Substitutions in a nanobody against an Oscillospiraceae helix-turn-helix protein

The starting design was a nanobody (VHH) of 115 residues, which the model could not place on its target with any confidence. The target was a helix-turn-helix protein from Oscillospiraceae, possibly one domain of a longer chain.

Target sequence: MRAYLVELRKKHDLSQQDVADYVGISRQYYNAIENGIRQKKMDVTLITKFADLFKTSLQRICDAESEWQDENQ

Starting nanobody: QVQLQESGGGLVQPGGSLRLSCAASGSAVRIALLGWYRQPPGKQREWVATIFGNGFTNYADSVKGRFAISRDNAKNTVYLQMNDLKPEDTAVYYCNASRNGVNSWGQGTQVTVSS

A model of the two together, with the target as the first chain:
Amino acid sequence: MRAYLVELRKKHDLSQQDVADYVGISRQYYNAIENGIRQKKMDVTLITKFADLFKTSLQRICDAESEWQDENQ
Amino acid sequence: QVQLQESGGGLVQPGGSLRLSCAASGSAVRIALLGWYRQPPGKQREWVATIFGNGFTNYADSVKGRFAISRDNAKNTVYLQMNDLKPEDTAVYYCNASRNGVNSWGQGTQVTVSS
């Protein structure tokens, strides 16, 4: 599970559907991303959209994703 | 499923202001992700601003601090307040509703910023 995505989403009071609609994917695909099933190597375009959506830096998202990758390899 | 109609475009001088309106209707309009896009002459359509059902907003860097998106749920209307307009803001502005990967678009309203 990508806990950092769940935490950022809930911090902004957004549903999974809200995030999925923003980034242009299905809610089911986004749920799989949150659960670590899809995007095992996260696309740069998604990282950029998450940073924009959650009003945080690209570096913050990249660091969180790198930590997740280190824990799930 | 969502019908959108834009209004409020026109000709304005640099530094001026305009308020765009988008009347939204349909079975899911209250829960749809609503936004504004624009298509400058000879360019691709680009994202401008988004407003979520809970009122959270996000903006493109090029309009941040100058444009404000809002919604009136009672009227099912989304607005774009555009301040400090520049010639680069000249475009056809489109209202957008997105739900479950399905996008609905209005027909557009022309905004021209020229001295």

All structures and outcomes here are computed predictions, and none was checked by experiment. Residues are numbered sequentially along each chain, not by an antibody scheme. Every substitution was in the nanobody, and each mutant was built on and compared with the current lead, the best design up to that point.

The first mutant was R99->Q in CDR3. Since the starting design had no reliable placement, the arginine had no known partner. For this substitution, the model expected binding to fall. Replacing the positive charge with a neutral amide left the placement uncertain, so no contacts could explain the drop. The starting design remained the current lead.

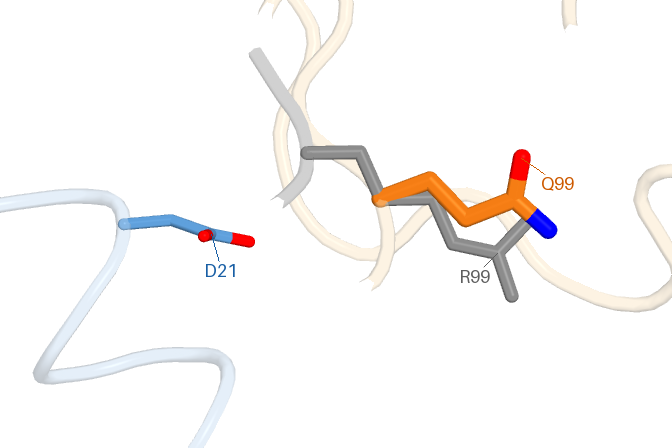
R99->Q near target D21, with the old side chain in gray, the new one in orange and target residues in blue. Throughout, dashed lines are the polar contacts of just the one model drawn; the text goes by what most predictions agree on, which may be fewer bonds.

The next mutant combined F56->W and N58->V in CDR2 with S98->G and N100->Q in CDR3, none at a position with established contacts. Following these substitutions, the target was predicted to be bound worse than by the current lead. Again no dependable binding mode emerged, and the loss could not be assigned to any one change. The set was dropped.

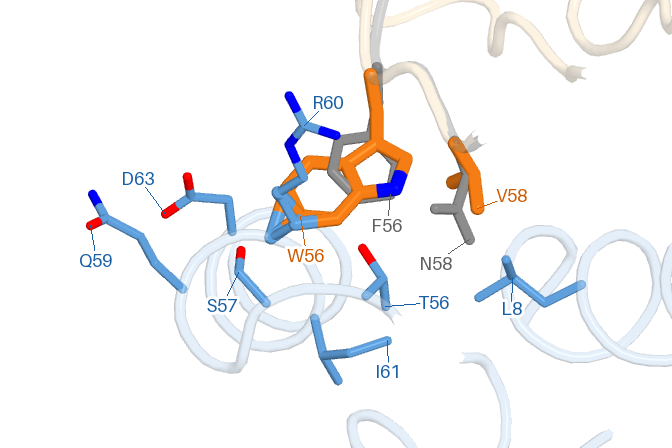
F56->W and N58->V, with the old binder overlaid on the new pose, near target residues including L8, Q59, R60 and I61.

L33->F in CDR1 was then tried with F52->I, F56->L and T57->R in CDR2. The partners of the old residues were likewise unknown. Were these adopted, the model predicted, the target would be held more weakly. The mutant traded aromatic CDR2 side chains for aliphatic ones and added a charge, but without a trustworthy complex the cause stayed open. It was set aside.

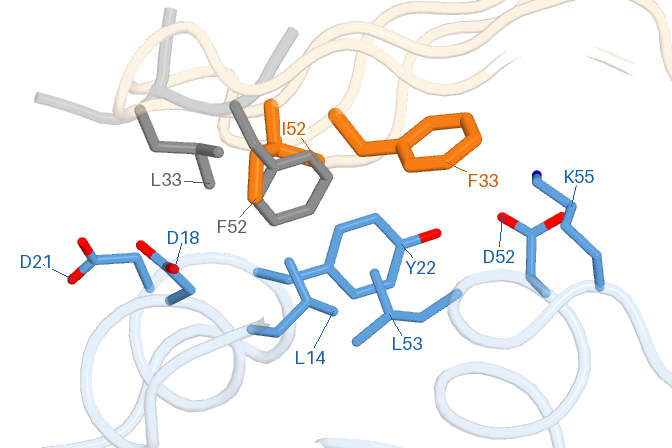
F52->I and L33->F among target L14, D18, D21, Y22 and L53.

Another mutant of the still unplaced starting design carried L33->F, F56->Y, N58->V and N100->K, spanning all three CDRs. For this combination, the model expected binding to fall. It too found no settled position on the target and was dropped, though a combined result could not show that each substitution was harmful.

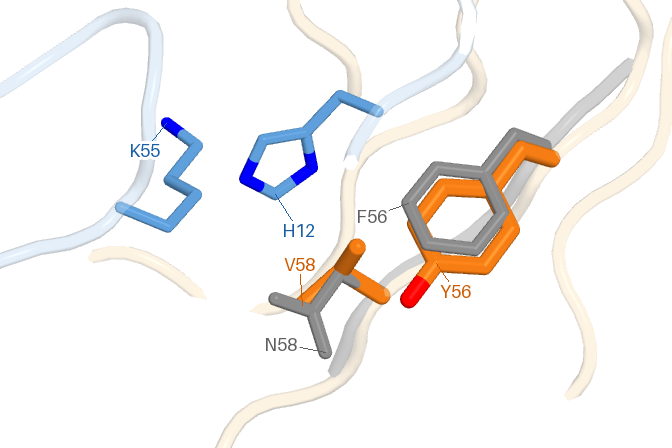
F56->Y and N58->V near target H12 and K55, with the old binder overlaid on the new pose.

Next came A32->T and L34->M in CDR1, F56->Y in CDR2 and S98->A in CDR3, again with no earlier contacts to compare. Following these substitutions, the target was predicted to be bound better than by the current lead, and the nanobody now took up a defined position. Its Y56 lay against target H12, L14 and K55 and hydrogen-bonded to the backbone of target L53. The new A98 only grazed target D21, while T32 and M34 made no lasting contact. Tyrosine plausibly suited a site offering both a packing surface and a polar backbone group. However, it had also been in the preceding mutant and was not tested alone here, so the credit belonged to the set. All four substitutions were carried forward.

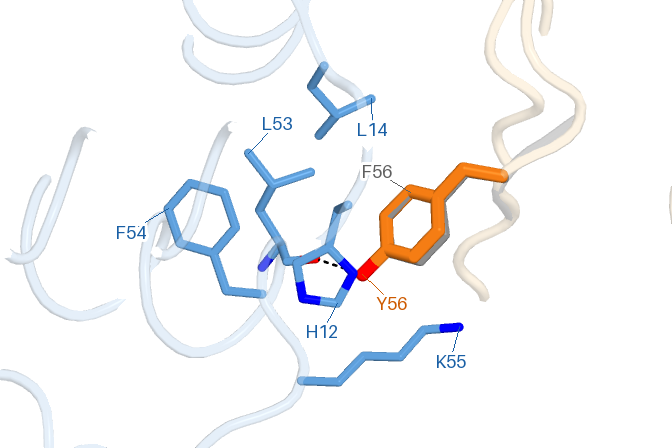
F56->Y beside target H12, L14, L53, F54 and K55.

N58->V was then made alone. In the current lead, this CDR2 asparagine hydrogen-bonded to target Y22 and D52, including the D52 backbone. With valine adopted, the prediction was that the target would be held more tightly. V58 packed against target L53, and the nanobody's framework W47 gained contact with target Y22. A compact nonpolar group probably suited this patch better than an amide, whose hydrogen bonds must repay the cost of shedding water. The substitution was kept.

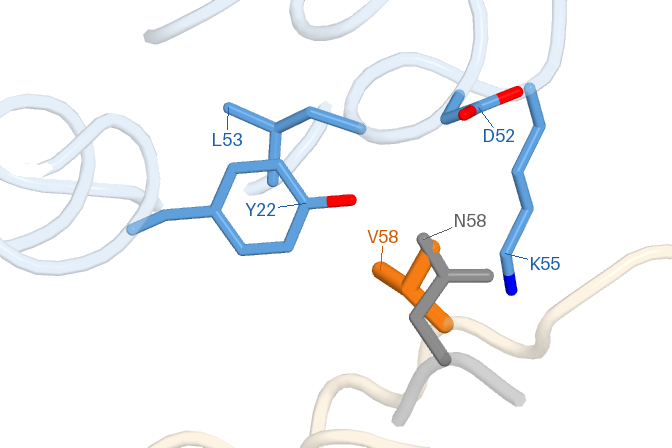
N58->V beside target Y22, D52, L53 and K55.

The following mutant joined F52->P and V58->I with R99->S and N100->D. On the target, the nanobody's F52 had rested against L14, D18, Y22 and L53, and V58 against L53. In CDR3, R99 had touched target Q17, while N100 hydrogen-bonded to Q17 and, through its backbone, to D21. For these substitutions, the model expected binding to fall sharply. The complex was no longer reliably placed. Losing a central aromatic ring and putting an aspartate near target D21 were both plausible causes, but could not be separated. None was kept.

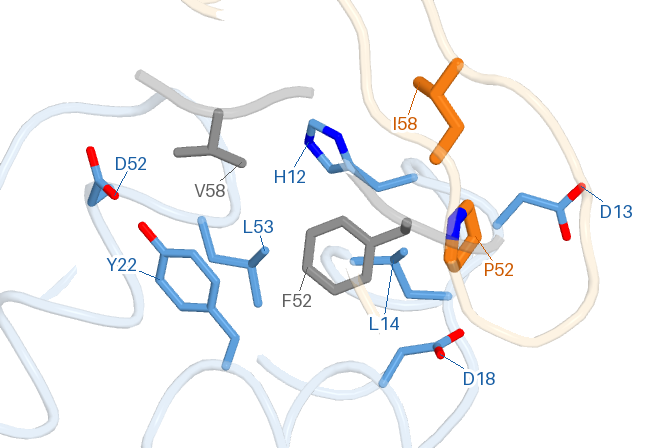
F52->P and V58->I among target residues including L14, D18, Y22 and L53.

Y56->E was tried together with R99->Q, N100->T and G101->F. The tyrosine had packed against target H12, L14, L53 and K55, with hydrogen bonds to H12 and the L53 backbone. R99 and N100 had the contacts just described, and G101 brushed target D21. Following these changes, the target was predicted to be bound far worse than by the current lead. No convincing placement survived. Glutamate probably could not replace the ring's broad packing surface, although the CDR3 changes may have mattered as much. The mutant was discarded.

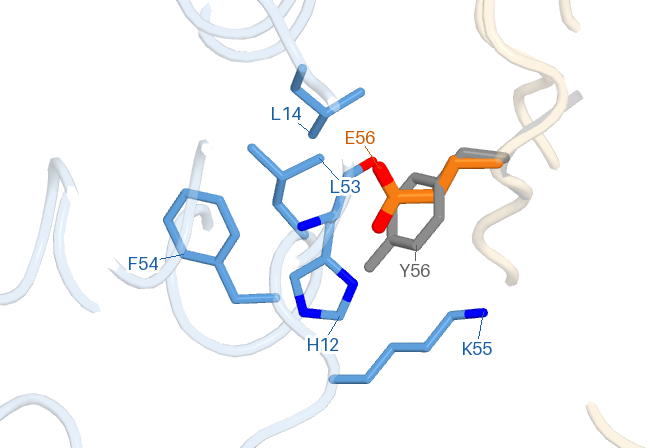
Y56->E near target H12, L14, L53 and K55, with the mutant overlaid on the earlier design's pose.

V58->Y put an aromatic ring in place of the valine that packed on target L53. Were it adopted, the target was expected to be held far more weakly. This single substitution was enough to leave the model unsure where the nanobody sat. The likely reason was that a space suited to valine could not take so large a side chain. Valine stayed.

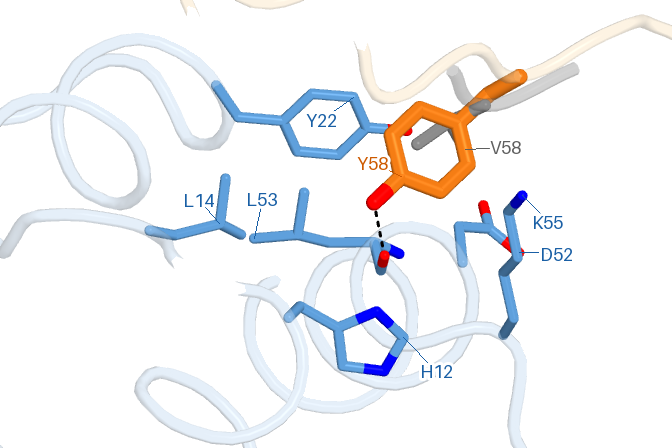
V58->Y among target residues including Y22, D52, L53 and K55.

The next mutant combined L33->G, N54->Y, T57->S and V58->F. The nanobody's L33 had packed on target D21 and Y22, and V58 on target L53. N54 had hydrogen-bonded to the backbone of target D13, and the T57 backbone to target K55. For this set, the model expected binding to fall steeply. The binding mode again became uncertain. Another ring at position 58 fitted the idea of crowding, but the loss of the leucine's packing or the asparagine's hydrogen bond could also have contributed. The current lead was unchanged.

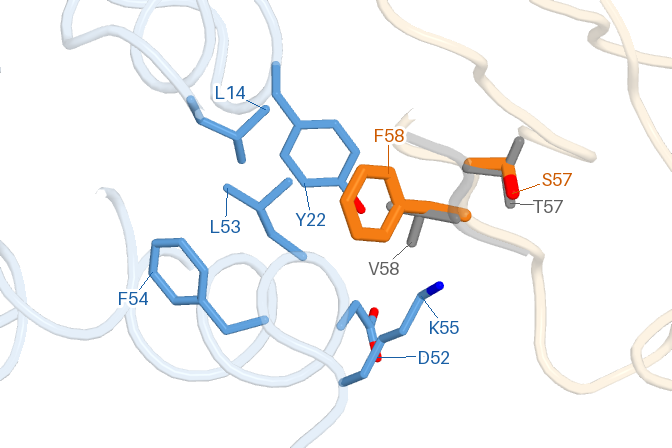
V58->F and T57->S near target Y22, D52, L53 and K55, with the mutant overlaid on the earlier design's pose.

Y56->S changed only the tyrosine that lay across target H12, L14, L53 and K55 and hydrogen-bonded to H12 and the L53 backbone. Following this substitution, the target was predicted to be bound much worse than by the current lead. The nanobody lost its defined position. Serine retained a hydroxyl but presumably lacked the reach to use it and the surface to cover the site. Tyrosine stayed.

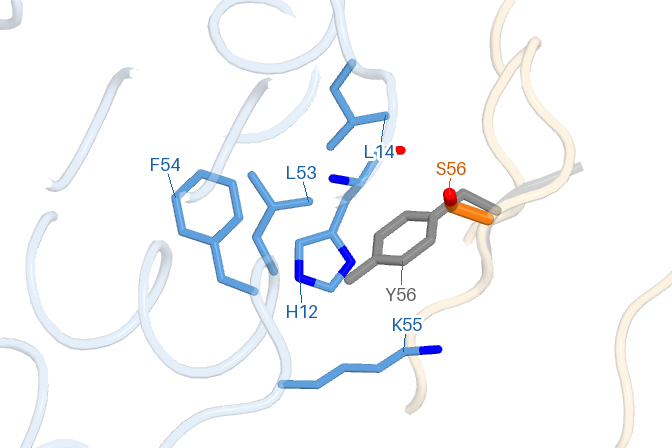
Y56->S near target H12, L14, L53 and K55, with the mutant overlaid on the earlier design's pose.

N103->H altered a CDR3 residue that had no persistent contact with the target. With histidine adopted, the model predicted that the target would be held more tightly. H103 hydrogen-bonded to the backbone of target D21. Elsewhere in the nanobody, T32 gained a hydrogen bond to that aspartate and A98 packed against it, while the N100 backbone lost its bond to it. The imidazole probably reached a group that asparagine had not, letting CDR1 and CDR3 settle around D21. This mutant became the current lead.

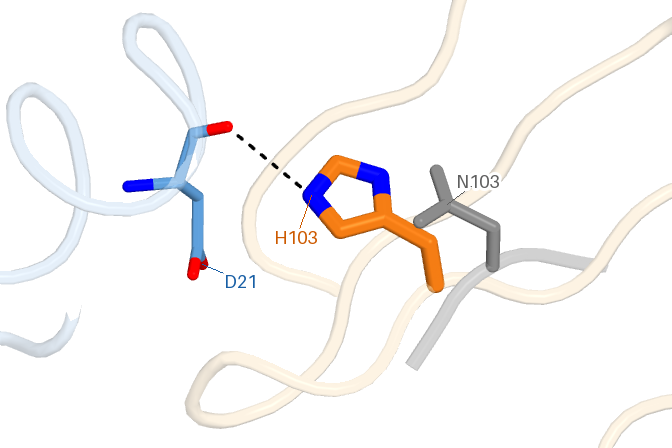
N103->H beside target D21.

L33->F was then tested alone, at the CDR1 leucine that packed on target D21 and Y22. For this substitution, the model expected binding to fall sharply. Phenylalanine touched the same residues, but the nanobody's H103 lost its hydrogen bond to the D21 backbone. The larger, more rigid ring may have disturbed the fit of neighboring CDR3. It might also have burdened the earlier mutants that contained it. Leucine was retained.

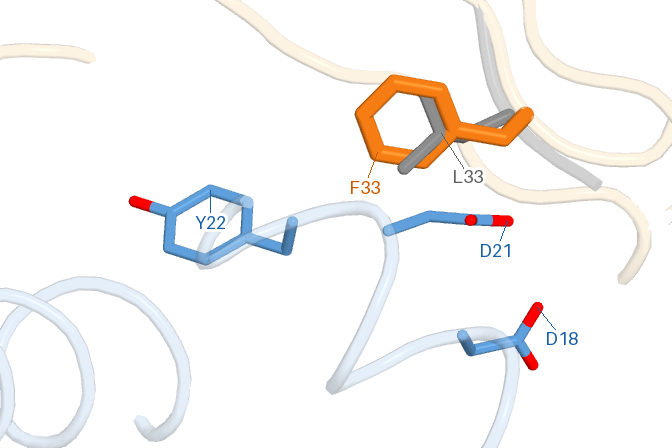
L33->F beside target D18, D21 and Y22.

Y56->H offered a smaller ring in place of the tyrosine, which still packed on target H12, L14, L53 and K55 and bonded to H12 and the L53 backbone. Following this change, the target was predicted to be bound worse than by the current lead. Histidine kept the backbone bond and most of the packing, and the nanobody's V58 gained contact with target D52. The hydrogen bond to H12 and the packing on L53 were lost. Set beside the serine result, this suggested that a polar ring could preserve the binding mode, but that tyrosine's length served the site better. Tyrosine was kept.

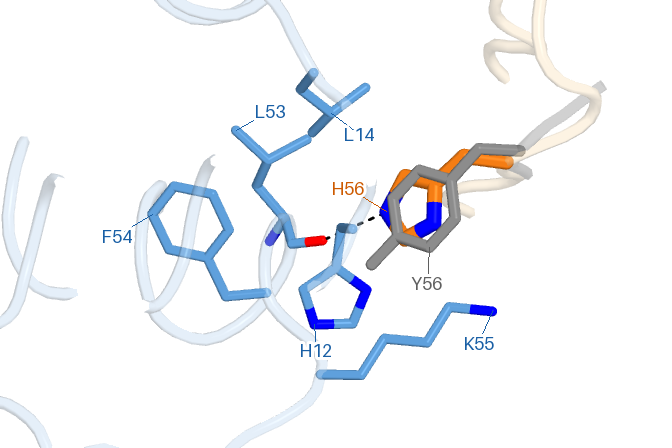
Y56->H beside target H12, L14, L53, F54 and K55.

V58->N restored the original residue at a position where valine now packed on both target Y22 and L53. Were it adopted, the target was expected to be held far more weakly. Asparagine hydrogen-bonded to Y22 and the backbone of target D52, but the valine's packing disappeared, as did the bond from the nanobody's H103 to the target D21 backbone. This agreed with the earlier forward substitution: nonpolar packing seemed worth more here than hydrogen bonds. The reversal was dropped.

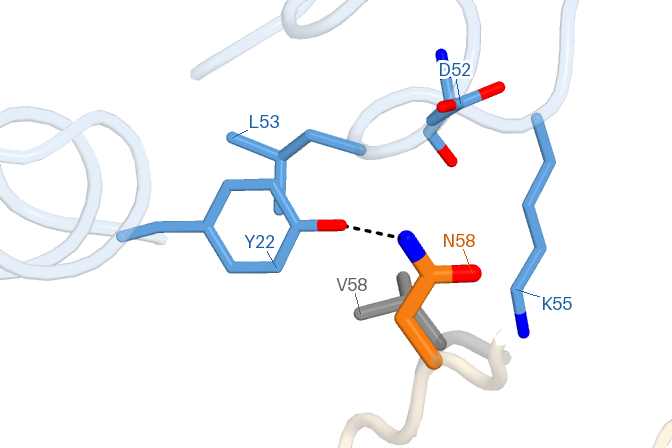
V58->N beside target Y22, D52, L53 and K55.

R30->G removed a long, charged CDR1 side chain that made no stable contact with the target. For this substitution, the model expected binding to rise. Glycine made no contact either, so the interface did not explain the gain. Greater backbone freedom in CDR1 or the lower positive charge might have helped, but both were conjecture. The substitution was carried forward.

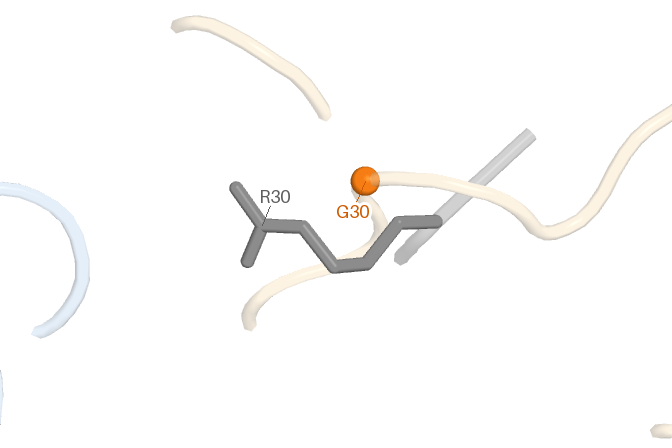
R30->G, with no target residue close enough to be drawn.

N54->M replaced the CDR2 asparagine that hydrogen-bonded to the backbone of target H12 and D13. Following this substitution, the target was predicted to be bound worse than by the current lead. Methionine packed on target D13 and L14 without those bonds. The nanobody's W47 gained contact with target D52, while T32 lost contact with target Q17. Unlike the patch at position 58, this stretch of exposed backbone apparently needed a polar partner. Asparagine was retained.

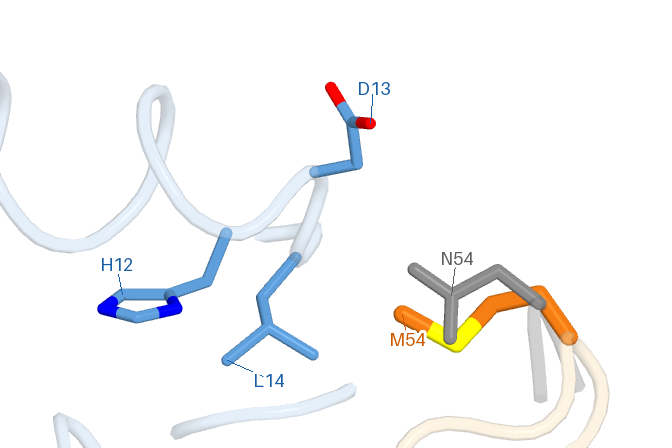
N54->M beside target H12, D13 and L14.

F52->Y added a hydroxyl to the ring that sat among target L14, D18, Y22 and L53. With tyrosine adopted, the model predicted that the target would be held far more weakly. The nanobody moved to a different pose, in which Y52 packed on target H12, L14 and L53 and hydrogen-bonded to the L53 backbone, no longer touching D18 or Y22. The original pocket probably had no room or partner for the hydroxyl. Phenylalanine stayed.

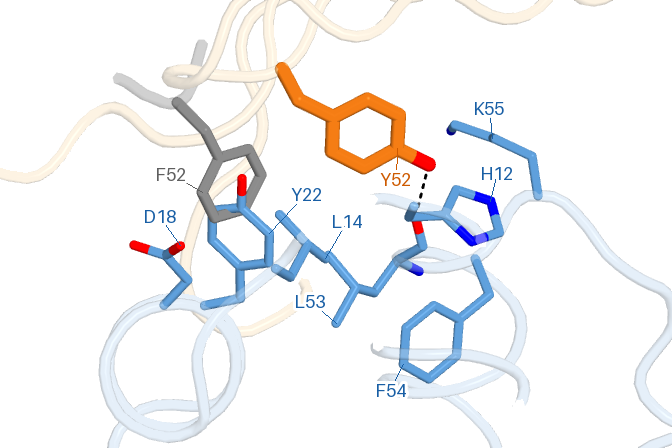
F52->Y among target residues including H12, L14, D18, Y22 and L53.

The best design overall was therefore the one reached with R30->G, which also carried A32->T, L34->M, F56->Y, N58->V, S98->A and N103->H. It was predicted to bind far better than the starting design, with a confidently modelled interface.

Final nanobody: QVQLQESGGGLVQPGGSLRLSCAASGSAVGITLMGWYRQPPGKQREWVATIFGNGYTVYADSVKGRFAISRDNAKNTVYLQMNDLKPEDTAVYYCNAARNGVHSWGQGTQVTVSS

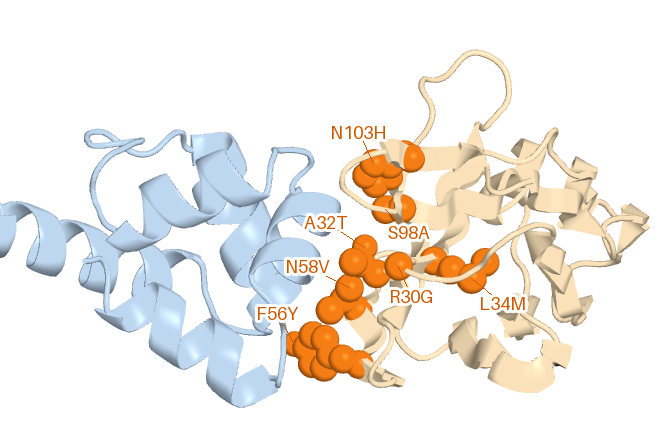
The whole final complex, with the target in pale blue, the nanobody in pale orange and side chains that differ from the start as orange spheres.

Taken together, the predictions favored a nonpolar center with hydrogen bonds around its edge. The target's L14, Y22 and L53 formed that center, best met by phenylalanine at nanobody position 52, valine at 58 and leucine at 33, with W47 and T50 also packing on Y22. At one edge, target H12, D13, K55 and the L53 backbone called for a long polar aromatic at nanobody position 56 and a hydrogen-bonding side chain at 54, supported by the backbone of T57. At the other, target D21 was surrounded by the nanobody's T32, A98, G101 backbone and H103, the histidine being the substitution there shown to help on its own. Away from the interface, glycine was preferred to arginine at position 30, for unclear reasons.

The predictions argued against an aromatic ring at nanobody position 33 or 58, an amide at 58, an added hydroxyl at 52, a shorter side chain at 56 and a nonpolar one at 54. They favored close-fitting nonpolar groups against the target's hydrophobic patch, and polar groups where its backbone and D21 could bond with them.